Designing an antibody Fv against a Halobium UPF0058 protein

The target was a UPF0058 family protein from Halobium, or possibly one domain of it.

Target sequence: MNKTELLHLHGLLVTVADDLRDEGVLTVADLEPYFELEVTPVALQASRSDHERAVQTLAAAISERIAAFASDGRDQPEQAVG

Starting Fv: VH: QVQLQESGPGLVKPSETLSLTCTVSGGSVSSADDAWGWIRQPPGKGLEWIGSIYYSGRTKYNPSLKSRVTISVDTSKNQFSLKMNSMTAADTAVYYCARGNSPMDRILSRKGMGGVDYWGQGTLVTVSS VL: QSALTQPPSVSGAPGQRVAISCTGSSANILGFTDVHWYQQLPRTAPKLLIYGNSKRPSGVPDRFSGSQSGTSASLVITGLQPEDEADYFCQSNDLNELAVVFGTGTKVTVL

Predicted starting complex, target first:
């Protein structure tokens, strides 16, 4: 994935994380490994590898929470079909 | 109601270290949603963020001050503190402790501090020989 | 250190409308960060007035409103009242410097 594609994915994952946090699926504590990083989606001068680490860190935090929700917190299954 | 109160000396000599403490009541410094920070205002001038600390112990500092600032938290006393080395006359200001509320703001604000919903009353620190 | 640019002062008569601009760069005011506004009455601590670009905390009158477009934000006070005479600061985050930045401040005078 080139740097431009990583920048777009980095920004998208931040937006997804914001939405999941607003819905209570994700907490700010889940994102602590991402907050430790010194890079944001607008840091155009940061390296490709910095954005790749940010993307991987965000994706891992999101995936871990979704997996934990699906396997252990199965109290309220799929309620409505839209 | 969350209340914040600064304590520490009002007078510091040049080259010495400022040490301030903020006591929190009506809330917890261990809250994962909040950032706890220090902001200063030189007399008649604007606001300058000094730095923030989160429940995890993670700190973020203003890059222009980072080399001489340390912020720490004492969860047993429900307090957080500021140490600023090598004080000069330019550091004379009112110092505020503050709470940033993460649910009120976007997640990227946690690479700094979110919107500040509670301010201490402020304490004037004068640096003079 | 960067600051958000505000006019040094604005004034209006009681009942009038005043607007305060807050101008930054793409790193300060973008879709990933919000603008907050503070009112500082003389010799007091700042108080949160507007958060998240346009939201009012409980107890703030609806004559205070905020908006954001591009790299600029605006605070508008309608129905200006004598108690609105204060300093007003915007605040955002610089996502390149990883820092909180405040505006230069605007003194509102009620004539």
């Amino acid at each position: 994935m080139n740097k431009t594609e990583l920048l777009h994915l980095h920004g998208l994952l931040v937006t997804v994380a914001d939405d999941l946090r607003d819905e209570g699926v994700l907490t700010v504590a889940d994102l602590e490994p991402y907050f430790e990083l010194e890079v944001t989606p607008v840091a155009l001068q940061a390296s490709r590898s910095d954005h790749e680490r940010a993307v991987q860190t965000l994706a891992a935090a999101i995936s871990e929470r979704i997996a934990a929700f699906a396997s252990d917190g199965r109290d309220q299954p799929e309620q409505a079909v839209g | 109601q969350v209340q914040l109160q600064e304590s520490g000396p009002g007078l510091v000599k040049p080259s010495e270290t400022l040490s301030l403490t903020c006591t929190v009541s009506g809330g917890s410094v261990s809250s994962a949603d909040d950032a706890w920070g220090w902001i200063r205002q030189p007399p008649g001038k604007g606001l300058e963020w000094i730095g923030s600390i989160y429940y995890s112990g993670r700190t973020k500092y203003n890059p222009s001050l980072k080399s001489r600032v340390t912020i720490s938290v004492d969860t047993s006393k429900n307090q957080f503190s500021l140490k600023m080395n090598s004080m000069t006359a330019a550091d004379t200001a009112v110092y505020y402790c503050a709470r940033g509320n993460s649910p009120m703001d976007r997640i990227l604000s946690r690479k700094g501090m979110g919107g500040v919903d509670y301010w201490g009353q402020g304490t004037l620190v004068t640096v003079s020989s | 250190q960067s600051a958000l640019t505000q006019p040094p002062s604005v004034s209006g008569a009681p009942g009038q409308r005043v607007a305060i601009s807050c101008t930054g760069s793409s790193a300060n005011i973008l879709g990933f960060t919000d603008v907050h506004w503070y009112q500082q009455l003389p010799r007091t601590a700042p108080k949160l007035l507007i958060y998240g670009n346009s939201k009012r905390p409980s107890g703030v009158p609806d004559r205070f409103s905020g908006s954001q477009s591009g790299t600029s934000a605006s605070l508008v006070i309608t129905g200006l009242q004598p108690e609105d005479e204060a300093d007003y600061f915007c605040q955002s985050n610089d996502l390149n410097e990883l820092a909180v930045v405040f505006g230069t401040g605007t003194k509102v005078t009620v004539l």

The site combined helical residues between V14 and E36 with loop residues L26, T27 and E38 through A43. Binder residues are marked VH or VL, and unmarked residues are the target's; numbering runs sequentially along each chain. All structures and binding effects here are model predictions, so experiments might show something different.

Each step was built on the current lead, initially the starting Fv, and compared with it.

1. The predicted effect of VH D105G with VH K111F was a large improvement in binding. In CDR-H3, the glycine kept the aspartate's backbone hydrogen bond to R21. The lysine had hydrogen-bonded to the backbones of Y34, L37 and V39, whereas the phenylalanine packed against F35, E38 and T40. An aromatic ring may suit this surface, though the two changes share the credit. Both were carried forward.

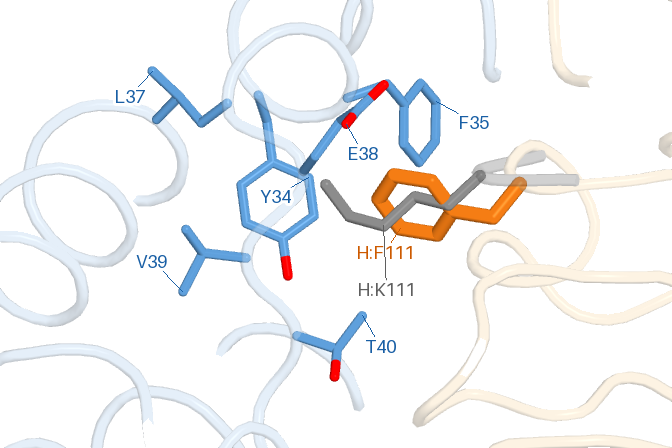
VH K111F is shown with target Y34, F35, E38 and T40, with the old side chain gray, the new one orange and target residues blue. Only one of the repeated predictions is pictured each time, with dashes for its possible hydrogen bonds; the text goes by what most predictions agree on, which may be fewer bonds.

2. When the binder took on VH G105D and VL L95Y, the predicted result was weaker binding. The backbone hydrogen bonds to R21 and T40 survived, and the CDR-L3 tyrosine added packing against T40. However, VH S102 lost V28 and VH L108 lost Y34, suggesting a shift in CDR-H3. Neither change was kept.

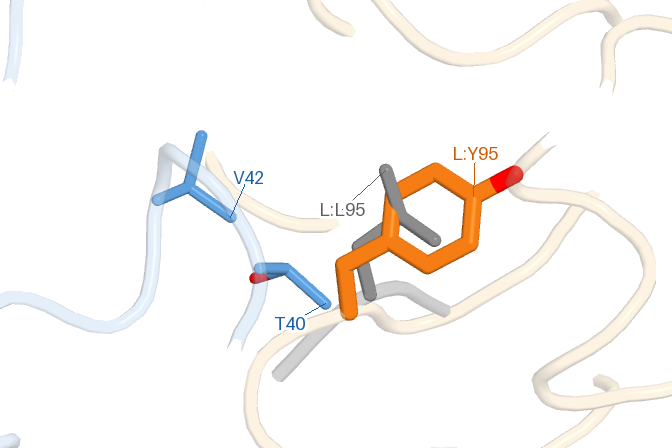
VL L95Y is shown with target T40 and V42.

3. Here was the forecast for VH G105R with VH I107P: much worse binding. The isoleucine had rested against V14, A17, D18, R21 and L31 and made a backbone hydrogen bond to D18. Proline lacks a backbone NH and restricts loop shape, but the variant could not be placed reliably, so any structural explanation is speculative. The pair was dropped.

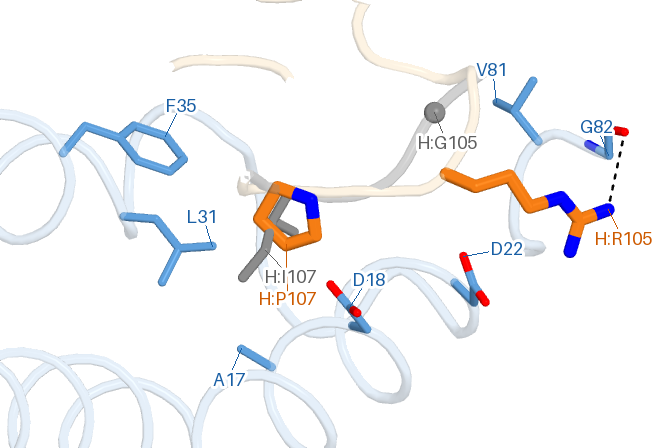
VH I107P and G105R are shown with target A17, D18, D22, L31 and F35.

4. Against this target, VH A32S was predicted to bind about as well as the current lead. Alanine and serine alike only grazed V28 and A29 from CDR-H1, so the added hydroxyl apparently found little to do. The alanine stayed.

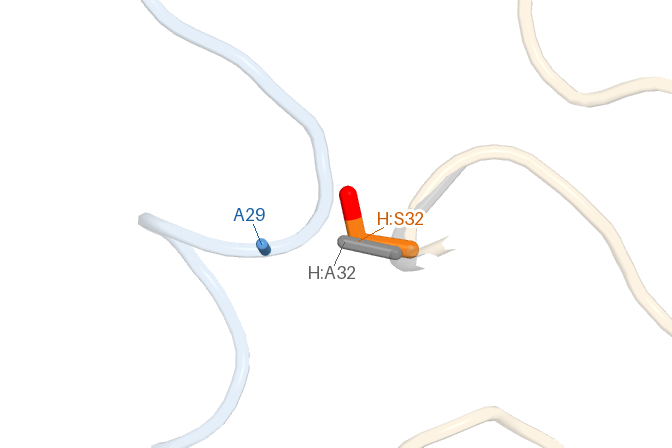
VH A32S is shown with target A29.

5. The binder was altered by VH L108Y, and its modelled grip loosened greatly. Tyrosine kept the leucine's contacts with V14, Y34 and P41, adding T40 and a hydrogen bond to Y34. Yet packing against E32, V28 and A17 disappeared elsewhere. The larger ring may have displaced its neighbors, a reminder that local gains can cost the wider interface. The leucine was retained.

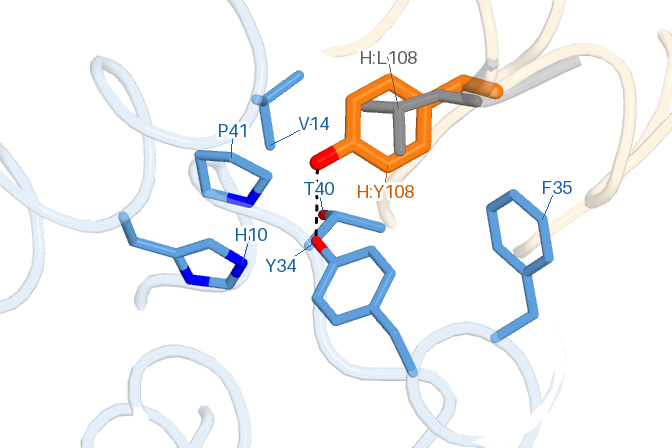
VH L108Y is shown with target V14, Y34, T40 and P41.

6. The computed effect of VH R110K with VH F111A was reduced binding. The lysine held V28 but gave up F35, while the alanine held F35 but gave up E38 and T40. VH S102 also lost its hydrogen bond to R21. Removing the ring was a plausible cause, though it was not isolated. Both changes were discarded.

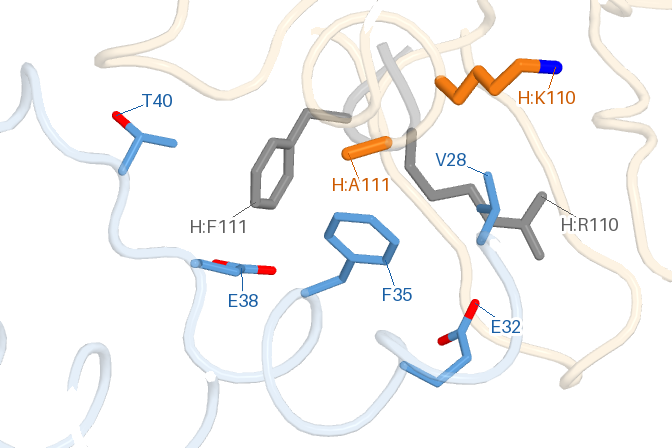
VH F111A and R110K are shown with target V28, F35, E38 and T40.

7. With VH F111S and VL F32M in place, the expected result was a large loss of binding. Serine made no lasting contact where the ring had covered F35, E38 and T40. In CDR-L1, methionine kept G11, V14 and P41 but missed V42, and VH R106 lost its salt bridge to D18. Losing either aromatic ring could have contributed. The current lead stood.

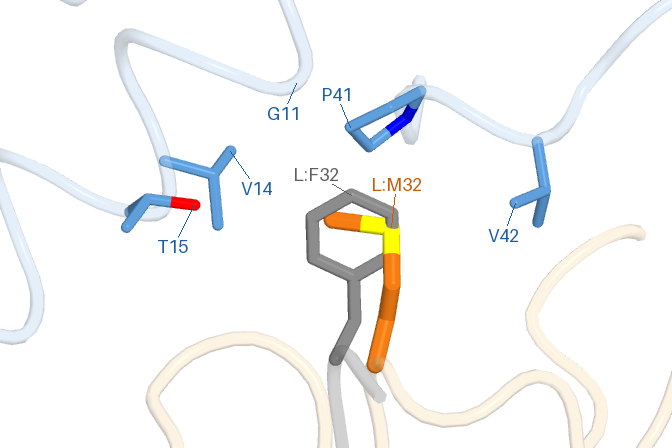
VL F32M is shown with target G11, V14, P41 and V42.

8. For VL L98A, the prediction came down to this: it bound worse. The leucine had leaned on E38, while alanine had no persistent partner, and VL L95 lost its backbone hydrogen bond to T40. This single change suggested that a larger side chain helps seat CDR-L3 against the target loop. It was not adopted.

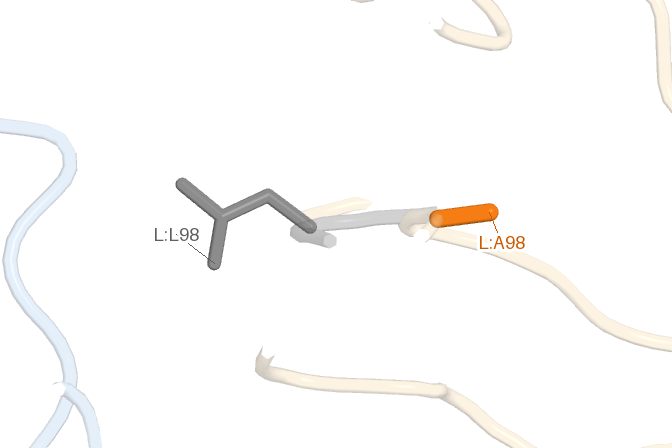
VL L98A is shown with the old binder laid onto the new pose and no target residue near enough to draw.

9. The variant with VL N96Y and VL L98S was a worse predicted binder than the current lead. Tyrosine packed against V42, which asparagine had only brushed, but serine gave up E38 and scarcely reached T40. This fitted the cost of shortening VL L98 in step 8, leaving the tyrosine's own effect unknown. Neither was kept.

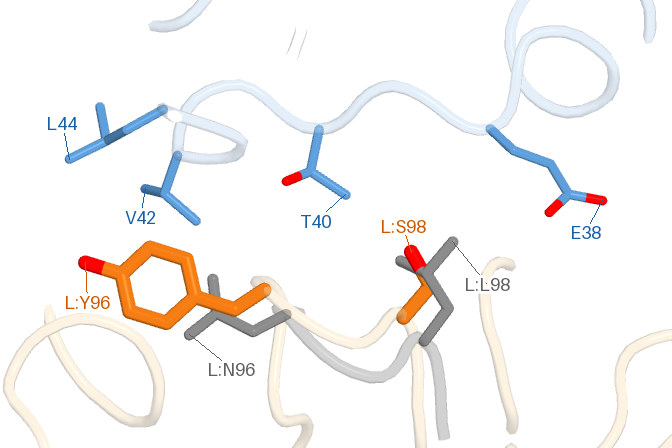
VL N96Y and L98S are shown with target E38, T40 and V42.

10. VH Y54L and VH L108K altered the binder, and its computed hold weakened. The new CDR-H2 leucine just grazed E32, where tyrosine had made no stable contact. The lysine kept V14 and gained a backbone hydrogen bond to D18, but lost Y34 and P41, while VH S56 let go of E32. A charged side chain probably suited the nonpolar patch poorly. The pair was set aside.

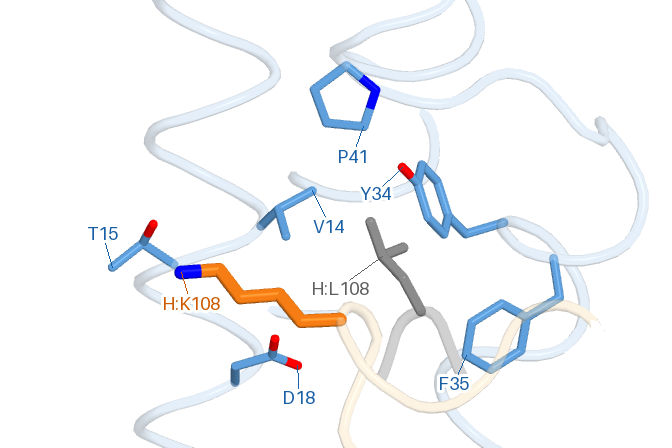
VH L108K is shown with target V14, D18, Y34 and P41.

11. The effect of VH P103R on predicted binding was an improvement. Proline had hardly touched R21; arginine placed a like charge near it, and VH I107 lost L31. These contacts did not explain the gain. Releasing proline's backbone constraint or adding positive charge near an acidic target might have helped. The variant became the current lead.

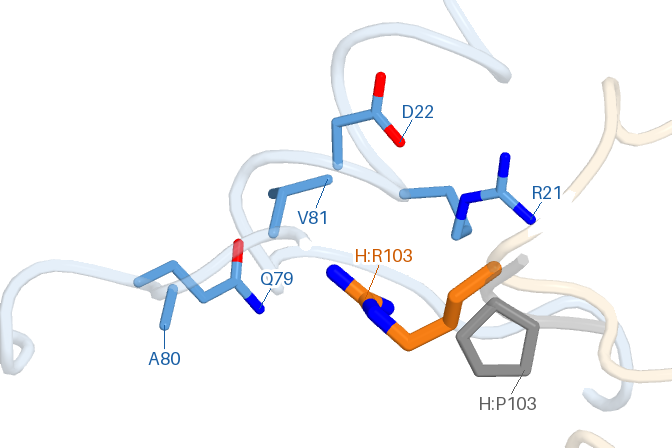
VH P103R is shown with target R21 and D22.

12. When the binder took on VH R106S and VH R110G, the modelled result was better binding. The arginines' salt bridges, to D18 and E32 respectively, vanished, as did their packing against D18, V28 and F35. Both replacements made only glancing contact, but VH I107 regained L31. Smaller neighbors may have let the isoleucine settle, and exposed salt bridges often contribute little. Both changes were carried forward.

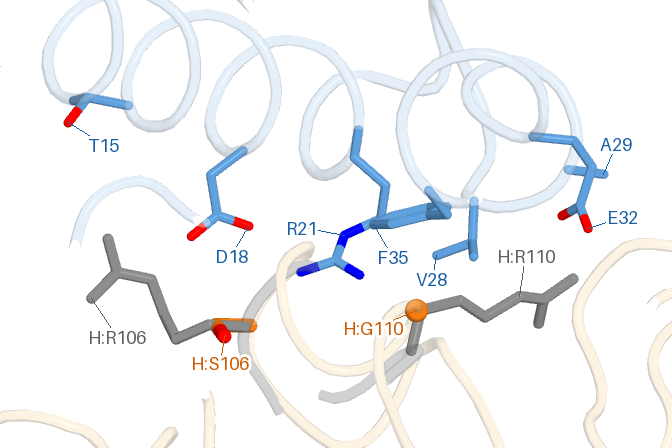
VH R110G and R106S are shown with target D18, R21, V28, E32 and F35.

13. Here was the forecast for VH A32S with VL L98I: about the same binding. The serine again only skimmed A29. Isoleucine preserved the leucine's packing against E38 and added T40, suggesting that a similarly sized hydrophobic side chain could do the same job. The current lead was unchanged.

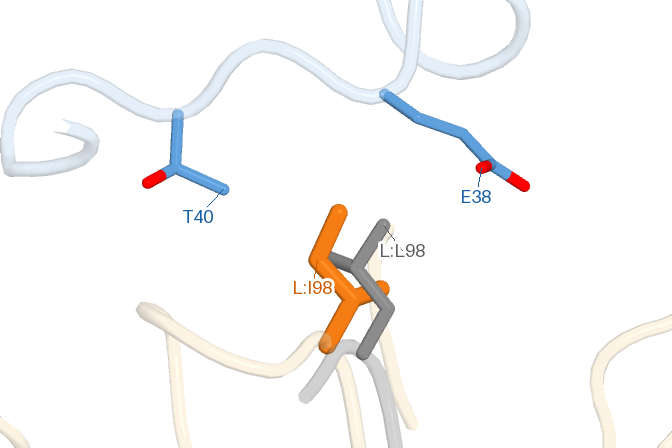
VL L98I is shown with target E38 and T40.

14. The variant with VH R58S and VH S102N was predicted to be roughly as good a binder as the current lead. Serine replaced the arginine's salt bridge to E32 with a hydrogen bond and gave up packing on E32 and E36. Asparagine kept the contacts with R21 and V28. VH K60 also lost its salt bridge to E38, so these CDR-H2 charge pairs seemed dispensable. Neither change was adopted.

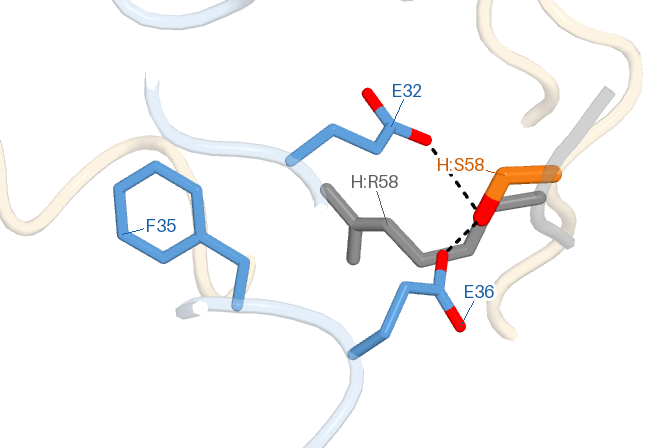
VH R58S is shown with target E32, F35 and E36.

15. The binder was altered by VH I107R and VH F111G, and its predicted grip loosened sharply. Arginine formed a salt bridge with D22 but sat near the like-charged R21, forfeiting the isoleucine's hydrogen bond to D18 and its packing on D18, R21, V28 and L31. Glycine only brushed F35, where the ring had spanned Y34, F35, E38 and T40. The lost packing probably outweighed the new charge pair. Both were dropped.

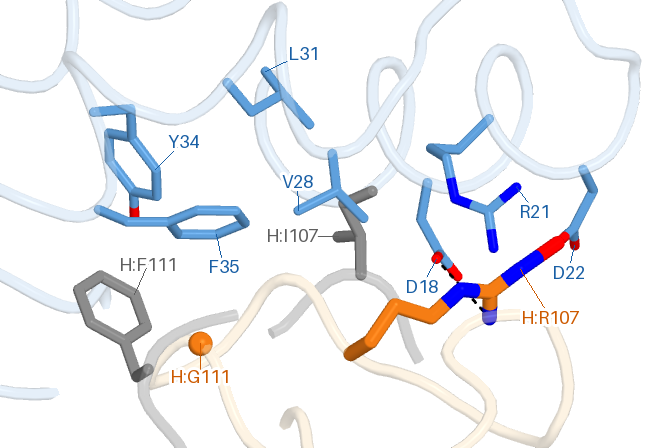
VH I107R and F111G are shown with target D18, R21, D22, Y34 and F35.

16. The computed effect of VH A32K was binding comparable to the current lead's. Lysine packed against A29, which alanine had only grazed, but this apparently peripheral contact brought no clear benefit. The alanine stayed.

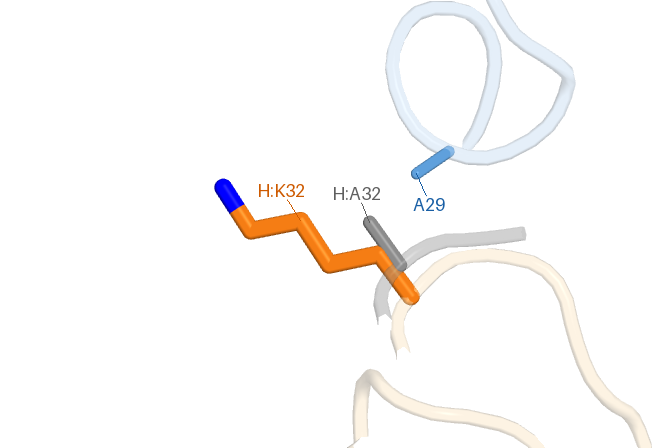
VH A32K is shown with target A29.

The best design overall came from step 12. It carried VH P103R, D105G, R106S, R110G and K111F with VL unchanged, and was predicted to bind far better than the start, with a confidently modelled interface.

Final Fv: VH: QVQLQESGPGLVKPSETLSLTCTVSGGSVSSADDAWGWIRQPPGKGLEWIGSIYYSGRTKYNPSLKSRVTISVDTSKNQFSLKMNSMTAADTAVYYCARGNSRMGSILSGFGMGGVDYWGQGTLVTVSS VL: QSALTQPPSVSGAPGQRVAISCTGSSANILGFTDVHWYQQLPRTAPKLLIYGNSKRPSGVPDRFSGSQSGTSASLVITGLQPEDEADYFCQSNDLNELAVVFGTGTKVTVL

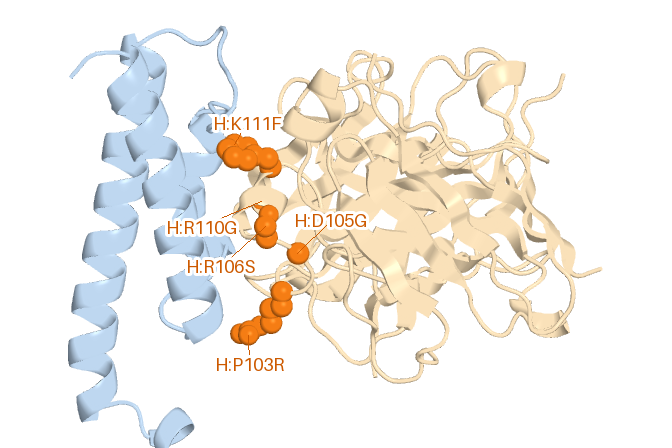
The final complex is shown with the target pale blue, the binder pale orange and side chains differing from the start as orange spheres.

For this target, the predictions favor a hydrophobic CDR-H3 core: isoleucine at VH 107 against V28 and L31, leucine at VH 108 against V14 and P41, and phenylalanine at VH 111 across Y34, F35, E38 and T40. Backbone hydrogen bonds to D18, R21 and T40 accompany that packing. At VL 98, they favor leucine or isoleucine against E38. They also favor arginine at VH 103 and small residues at VH 105, 106 and 110, although those small residues, like VH 107 and 111, were tested only in paired changes. VH 32 appears tolerant.

The predictions argue against shrinking VH 111 or VL 98, placing tyrosine or lysine at VH 108, and putting proline or arginine at VH 107. Despite the target's many acidic residues, they give little reason to trade core packing for salt bridges.